A nanobody against Nod factor export ATP-binding protein I

The target was bacterial Nod factor export ATP-binding protein I, the nucleotide-binding part of an ABC transporter. The site spanned helices and neighbouring loops, mixing hydrophobic and charged side chains.

The target sequence was: MDVVVGKNLTKYYKKFKALDSANFEIKEGECFGFLGPNGAGKTTIMGMIYGFITLSEGEIKIFGIKIDEKTLPKLKRRIGVIPQDNNLDPDLNVLENLIVYARYFDISKNEAIRRAKELLKFVKLEEWSKINVRKLSGGMQRKLIFARGLINDPDIIILDEPTTGLDPRSRRQIWDKIEVLKHSGKTLILTTHYMEEAEKLCDRLAIMDKGKILIIDTPQNLSIKFGGNLEHVYLNMTEG

The starting nanobody was: EVQLVESGGGLVQAGGSLRLSCVASGIDIIDSLLAWYRQPPGNERDWVATIVIVLRVYADSVKGRFTVSRDNAKNTLYLQMNSLEPEDTATYYCWDSNNRIWGQGTLVTVSS

Predicted complex (target, then binder):
């Protein structure tokens, strides 16, 4: 079943066409990736899916429901977002960042505490629960942002460049957590510009450049089709 | 040694409720990907529900009627089954994906 369907997605910023008639479908339970250089349209597509970027043309359906002003609030309750940027509340401790965030999903205080403690154990931050987030390393902050994105038990989990800027050990730790999510049966949507990340984590991926989706296929089929690894495919498709 | 023991099955009338338990030993279930499966008489095992951390996923046939949960202090997995229908009649098994271990099963019979 297709849980996200994008049809002729187009975005103008004045005369600049940031996204040009993009089409894709994401199946229930898969990890679908958008791979491309910065400026390729990945952020625009992700912003359209979780509703902070409006379409100029086309439509998006999530669970068969067209996204618009009336439907988006209900749909957001079923979506978890793990953004690239650190947007933790610097005035709150580790546990408080999760509990306050749960408020947006009408989760009771007692349930929020219970979920937050389980999530902190999952990302190995339980011992830090009373520490202000300003004192966490960048890798630890990334783990907290990861845990926060799961607090609402989402049906779709969006991971926006989840390991950019991390050292190799921290990157592998995040990849291990993403693998757990993949095996849970949840639908994952991943943006990345790292070929290894896309190849390791994605069941299918869309290669993007200059606001267009160039091809959608499995990493394996792309490698076979171009006689190489995913890096060769990416460079052949995106080089000007 | 990992062991899973189900209990709570029995005979119930259609529309009724049951709560199944699966007690785990030899593992800490908080980090495990755990699932309930069921095997109707004369059929293969069908997936029912999965739980990992706070995440819960259900088969379409049981959504809204069944709830999977766990109690980490008791190292126990639960399946709360409401609005039971005769087609829910099956032997219910818990499954630990990490160790690839099944429980012995508990029989649920739903009469009309």
């Amino acid at each position: 079943m297709d849980v996200v369907v994008g049809k002729n997605l187009t975005k103008y910023y004045k005369k600049f066409k940031a996204l040009d008639s993009a089409n894709f479908e994401i199946k229930e339970g898969e990890c679908f990736g958008f791979l491309g250089p910065n400026g390729a349209g990945k952020t625009t597509i992700m912003g359209m899916i979780y509703g902070f970027i409006t379409l100029s043309e086309g439509e998006i359906k999530i669970f068969g429901i067209k996204i618009d002003e009336k439907t988006l609030p209900k749909l957001k309750r079923r979506i978890g977002v793990i953004p690239q940027d650190n947007n933790l509340d610097p005035d709150l401790n580790v546990l408080e960042n999760l509990i306050v965030y749960a408020r947006y999903f009408d989760i009771s205080k007692n349930e929020a505490i219970r979920r937050a403690k389980e999530l902190l154990k999952f990302v190995k931050l339980e011992e830090w629960s009373k520490i202000n987030v300003r004192k966490l390393s960048g890798g630890m902050q990334r783990k907290l942002i990861f845990a926060r994105g799961l607090i609402n038990d989402p049906d779709i989990i969006i991971l926006d460049e989840p390991t950019t800027g991390l050292d190799p050990r921290s990157r592998r730790q995040i990849w291990d957590k993403i693998e757990v999510l993949k095996h849970s049966g949840k639908t994952l949507i991943l943006t990345t510009h790292y070929m290894e990340e896309a190849e390791k984590l994605c069941d299918r991926l869309a290669i993007m450049d200059k606001g267009k989706i160039l091809i959608i296929d499995t990493p394996q089929n792309l490698s076979i089709k171009f006689g190489g690894n995913l890096e060769h495919v990416y460079l052949n498709m995106t080089e000007g | 040694e990992v062991q899973l023991v189900e209990s709570g099955g029995g005979l119930v009338q259609a529309g009724g409720s049951l709560r199944l338990s699966c007690v785990a030993s030899g593992i800490d279930i908080i980090d495990s990907l755990l699932a309930w499966y069921r095997q109707p008489p004369g059929n293969e095992r069908d997936w029912v529900a999965t739980i990992v951390i706070v995440l819960r996923v259900y088969a379409d046939s049981v959504k809204g009627r069944f709830t999977v949960s766990r109690d980490n202090a008791k190292n126990t997995l639960y399946l709360q089954m409401n609005s039971l229908e005769p087609e829910d009649t099956a032997t219910y098994y818990c499954w630990d994906s990490n160790n690839r271990i099944w429980g012995q099963g508990t029989l649920v019979t739903v009469s009309s």

Numbering ran sequentially along each chain, without an antibody scheme. Binding was never measured, and every structure and outcome here came from computational prediction. Each variant was built on, and compared with, the best design so far, called the parent sequence.

The first variant carried V52L and V57S in CDR2, where V52 had rested against target S184, and V57 against G185 and K186. Predicted binding was far stronger, and both replacements were kept. L52 reached target V180 and L181, while S57 hydrogen-bonded to the S184 backbone. Better hydrophobic packing, the new bond, or both may have helped.

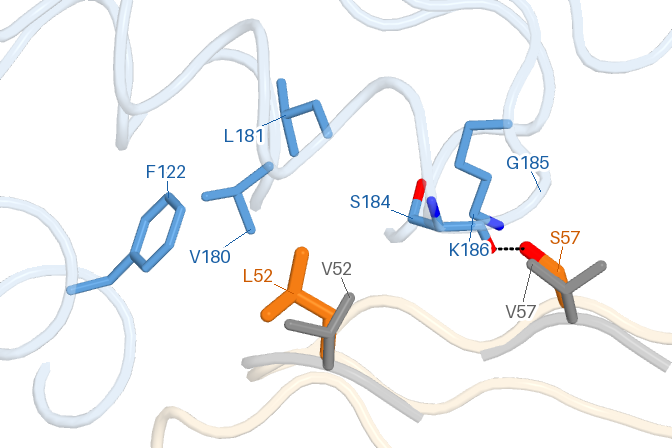
V52L and V57S, old side chains gray and new ones orange, with target V180, L181 and S184 in blue. The close-ups each come from a single predicted structure, whose polar contacts are dashed; the text follows the consensus of the predictions, so the two can differ.

Next came L33I and S57P. L33, in CDR1, had touched target H183, and S57 had bonded to S184. The pair was predicted to be very damaging, and no reliable binding arrangement emerged. Proline lacks serine's hydroxyl and constrains the backbone, though L33I may also have contributed.

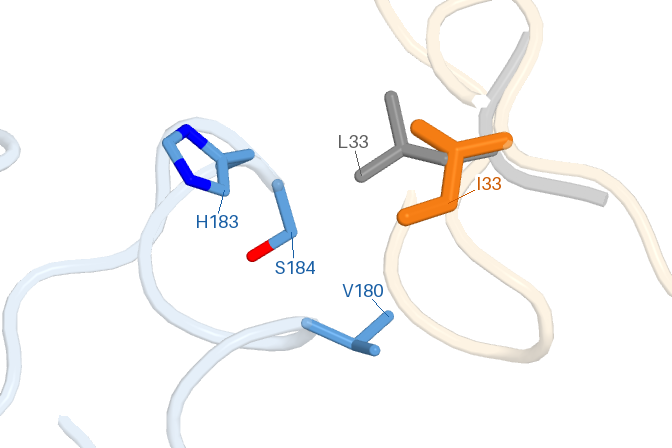
L33I overlaid on the parent's pose, near target V180, H183 and S184.

I30W and I53M replaced isoleucines lying, respectively, against target K121 and against L119 and F122. This variant came out behind in the prediction. W30 still met K121, but M53 traded L119 for E118, and binder D28 lost its salt bridge to K121. Either loss could have mattered.

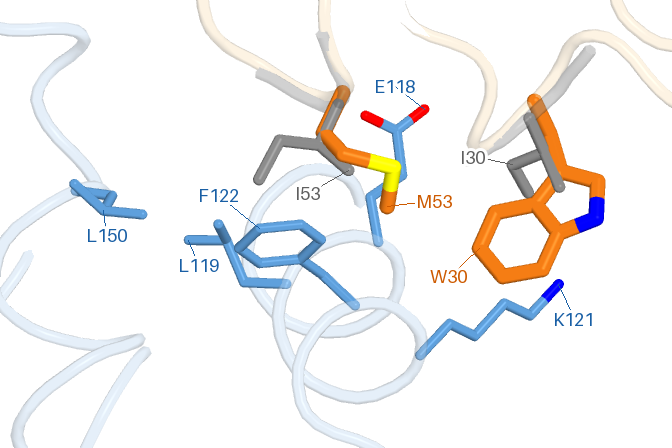
I30W and I53M beside target E118, L119, K121 and F122.

I53V shortened the side chain facing target L119 and F122, while S97H changed a CDR3 residue with no consistent partner. Together they were predicted to boost binding, and both entered the parent sequence. V53 kept those contacts and added E118, H97 met target H183, and binder L52 gained F122. The smaller valine perhaps let CDR2 settle closer while histidine widened the interface.

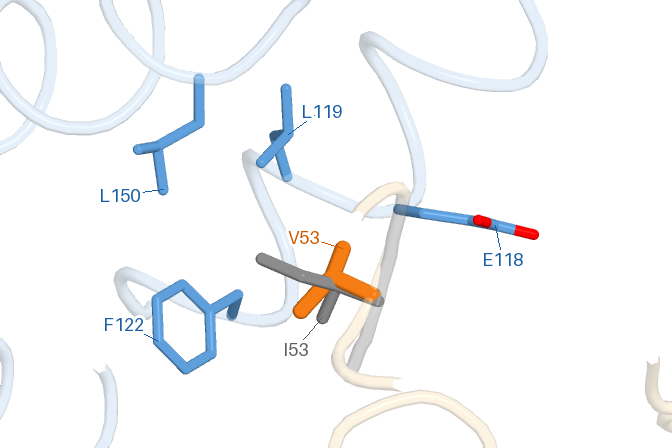
I53V among target E118, L119, F122 and L150.

L33I, V54Y and L55Y followed. L33 had contacted target V180 and H183, V54 had met R115 and L119, and L55 had met D153 and K186. Predicted binding was much weaker. The nanobody could not be placed with confidence, possibly because adjacent tyrosines were too bulky.

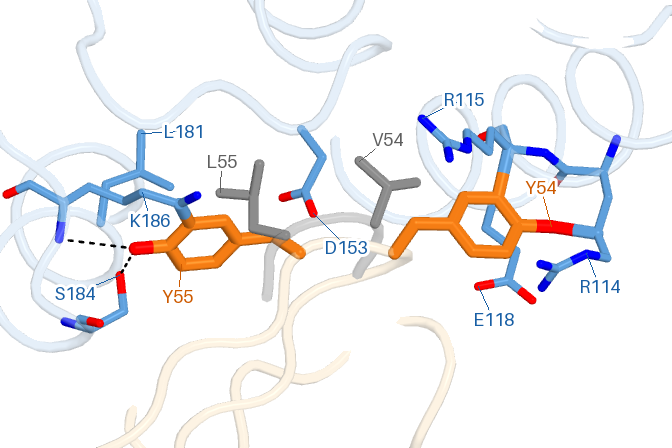
V54Y and L55Y near target R115, D153 and K186.

L33T, L55I and S57N altered the same two leucines and the serine bonded to target S184. The combination was predicted to be very harmful. T33 and N57 hydrogen-bonded to the target backbone at V180 and S184, respectively, but I55 lost D153. Polar bonds apparently could not make up for the leucines' packing.

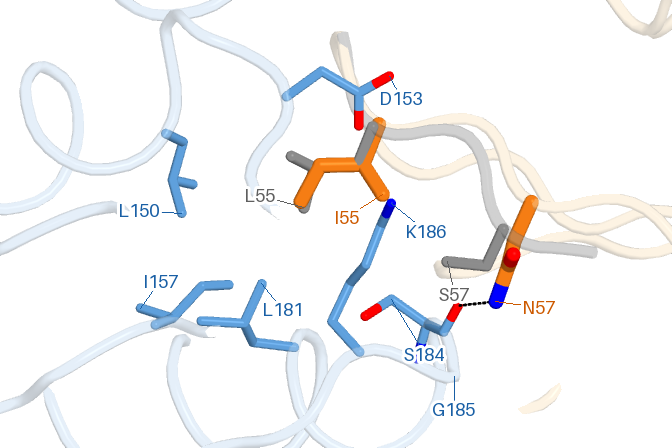
L55I and S57N with target D153, S184 and K186.

L33W and L55F put rings in place of those leucines, alongside L52I at the contact with target F122, V180 and L181. The variant fell far behind in the prediction. It gave no dependable complex, and crowding by the rings was a plausible cause.

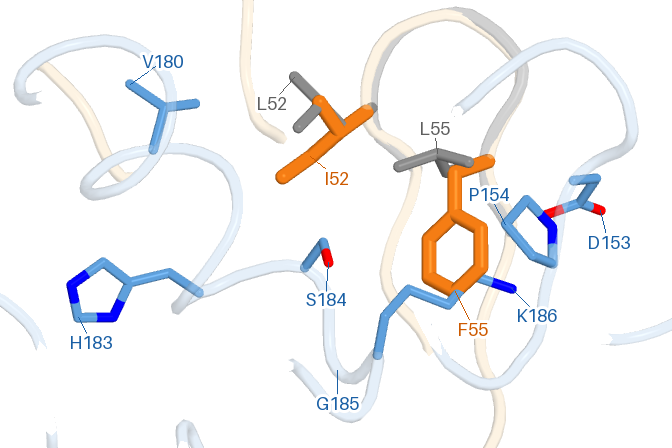
L52I and L55F overlaid on the parent's pose, near target D153, V180 and K186.

In CDR1 came I29A, I30L and D31L. I29 had lacked a stable contact, I30 had touched target K121, and D31 had only grazed K121 and F122. The set was predicted to be advantageous and was carried forward. L30 lay against E118 and K121, and L31 against K121 and F122, although A29 stayed unengaged and binder L52 lost L181. Leucine probably suited the aromatic ring and lysine's hydrocarbon stem better than aspartate had.

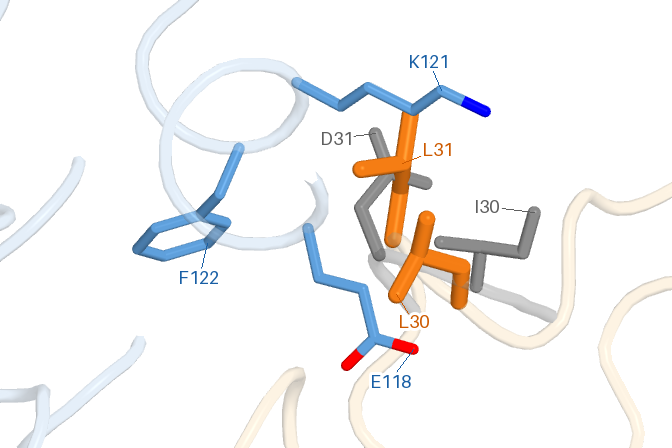
I30L and D31L beside target E118, K121 and F122.

L30G, L33V and L55F replaced leucines that had touched, in turn, target E118 and K121; V180 and H183; and L150, D153 and K186. They were predicted to diminish binding sharply. No trustworthy structure resulted, perhaps because packing was stripped from two positions and crowded at the third.

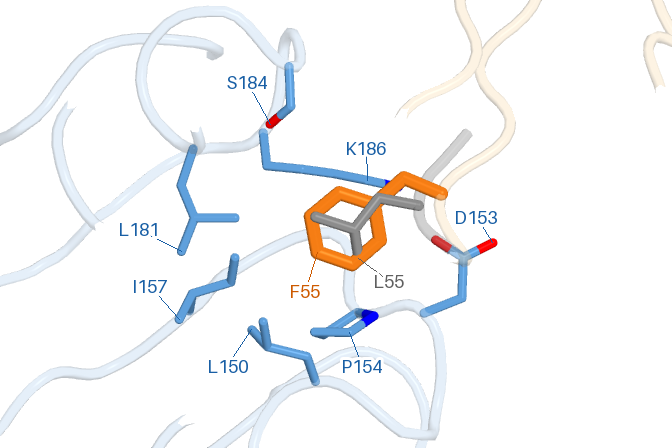
L55F among target L150, D153 and K186.

Another variant combined L52I, R56T and R100E. L52 had touched target F122 and V180, R56 had made backbone hydrogen bonds to D153 and K186, and R100 had no regular partner. The changes were predicted to be harmless but brought no clear gain, so the parent sequence stood. I52 kept both contacts, and T56 kept the backbone bonds while adding a bond to D153. Those backbone bonds presumably did not need arginine.

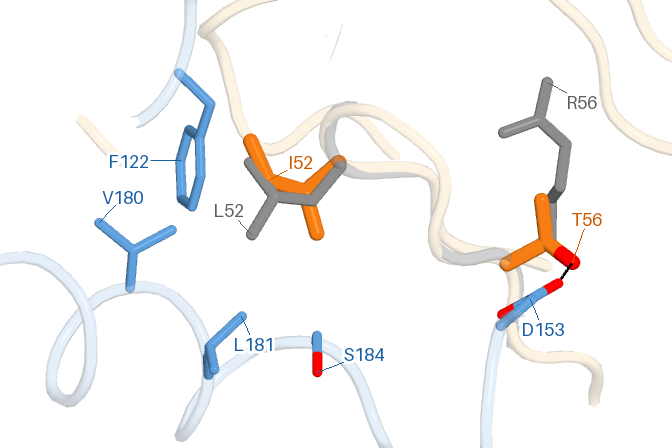
L52I and R56T with target F122, D153 and V180.

L31Y and L52H changed two leucines bordering target F122, and L55F the one beside L150. Predicted binding was far weaker, with no convincing placement. Polar rings may have suited this hydrophobic patch poorly, though L55F could also have been responsible.

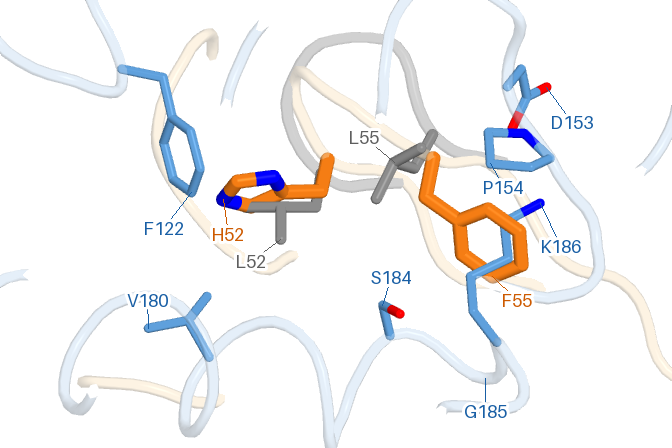
L52H and L55F overlaid on the parent's pose, near target F122, D153 and V180.

L33M, L52P and V54P altered side chains whose target partners included H183, F122 and L119, respectively. They were predicted to be severely damaging. The binding geometry was uncertain, and two prolines may have distorted CDR2.

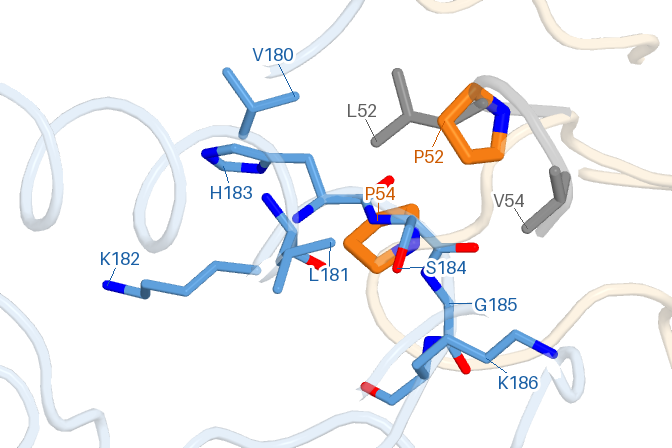
L52P and V54P overlaid on the parent's pose, near target V180, L181 and S184.

L31V and L33V shortened leucines facing target F122 and H183, and T50P replaced a threonine against S184. This variant came out far behind in the prediction, without a credible complex. The valines possibly fell short of their partners, or proline disturbed the strand entering the loop.

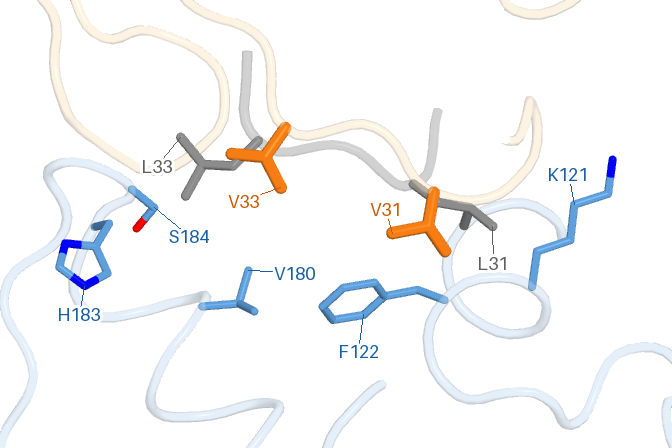
L31V and L33V overlaid on the parent's pose, near target K121, F122 and H183.

Then came V54D, L55W and H97K, at residues whose target partners included L119, L150 and H183, respectively. They were predicted to diminish binding greatly, and no contacts could be assigned reliably. Burying a charge beside L119 and accommodating tryptophan were both possible costs.

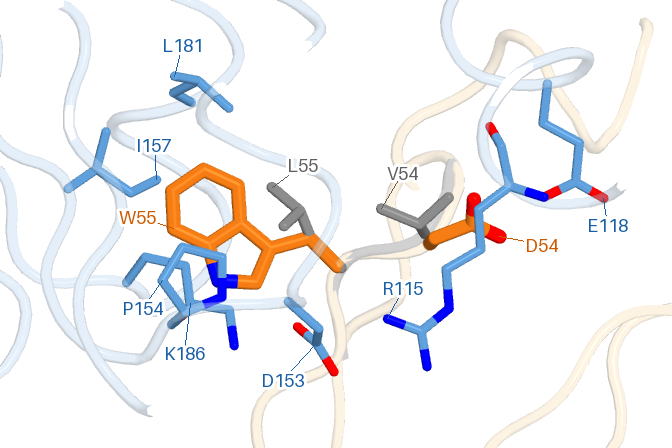
V54D and L55W overlaid on the parent's pose, near target R115, D153 and K186.

L30F and L52M replaced the leucine against target E118 and K121 and the one against F122 and V180. Predicted binding was much weaker. F30 kept its partners, but M52 exchanged F122 for L181, binder L31 also lost F122, and binder N72 lost its hydrogen bond to E118. Uncovering F122 probably contributed.

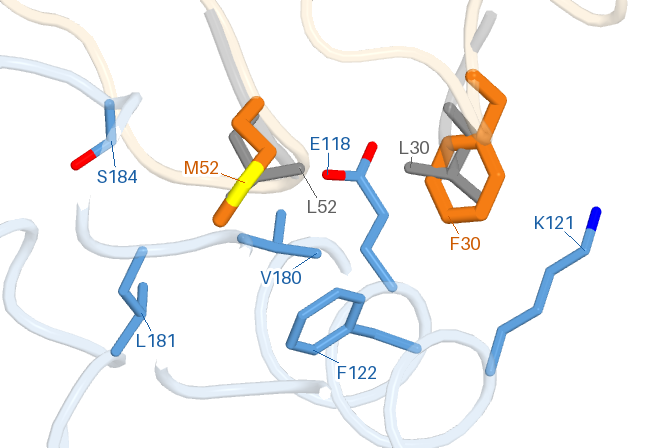
L30F and L52M with target E118, K121, F122 and V180.

L52F, S57T and N98Q changed the leucine against target F122 and V180, the serine bonded to S184, and an unengaged CDR3 residue. They were predicted to be tolerated, roughly matching the parent sequence, which was retained. F52 held both partners and added L181, T57 preserved the hydrogen bond, and Q98 brushed V180. The essential chemistry seemed intact.

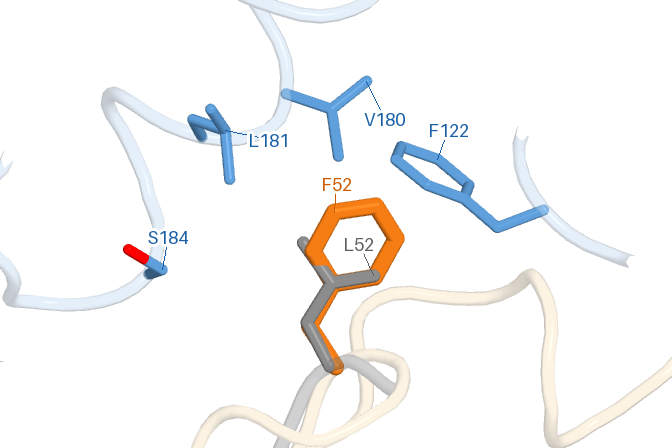
L52F among target F122, V180, L181 and S184.

L33F, T50S and S57Y replaced the leucine against target V180 and H183 and two residues touching S184. The set was predicted to be highly harmful. F33 shifted from V180 to S184, which S50 scarcely reached. Y57 hydrogen-bonded to target E28 instead of S184, and binder L52 lost F122. The larger rings may have displaced CDR2.

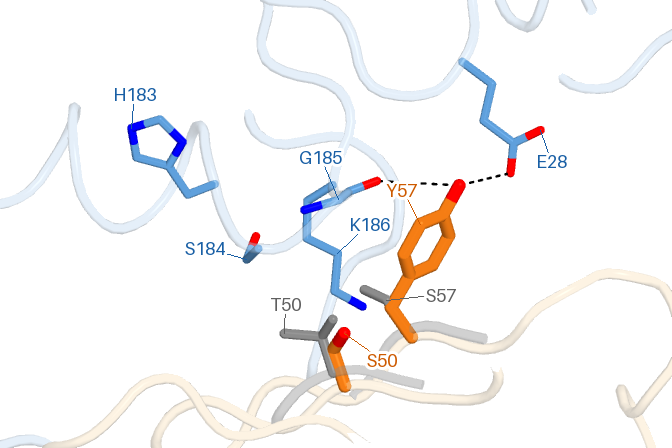
T50S and S57Y with target E28, S184 and G185.

The best design overall carried I29A, I30L, D31L, V52L, I53V, V57S and S97H. Its interface was confidently modelled, and its predicted binding was far stronger than at the start.

Its sequence was: EVQLVESGGGLVQAGGSLRLSCVASGIDALLSLLAWYRQPPGNERDWVATILVVLRSYADSVKGRFTVSRDNAKNTLYLQMNSLEPEDTATYYCWDHNNRIWGQGTLVTVSS

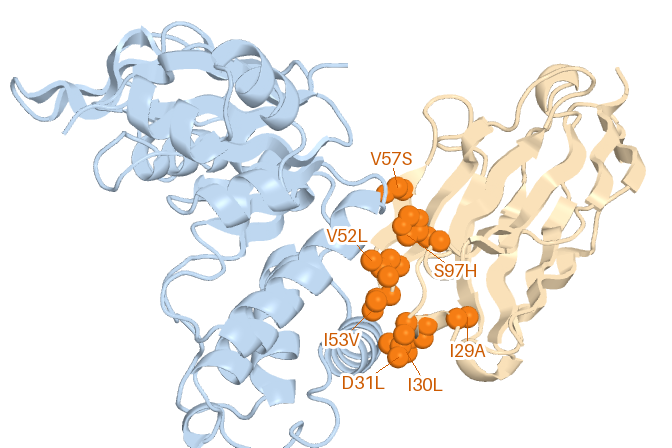
The final complex, with the target pale blue, the binder pale orange and side chains differing from the start as orange spheres.

Because replacements always came in groups, individual preferences remained inferences. The predictions favored hydrophobic cover around target L119, K121, F122 and V180, supplied by binder leucines at 30 and 31, valine at 53, and leucine, isoleucine or phenylalanine at 52. Around that core, they favored serine or threonine at 57 bonding to the target S184 backbone, backbone bonds from 56, and histidine at 97 against target H183, with framework R70 and N72 still engaging target E118.

They also favored keeping binder L33, V54 and L55, since every variant that altered any of them fell far behind. The things to avoid were prolines in CDR2, aromatic bulk at 33, 54, 55 or 57, a charge at 54, and changes that pulled the binder away from target F122.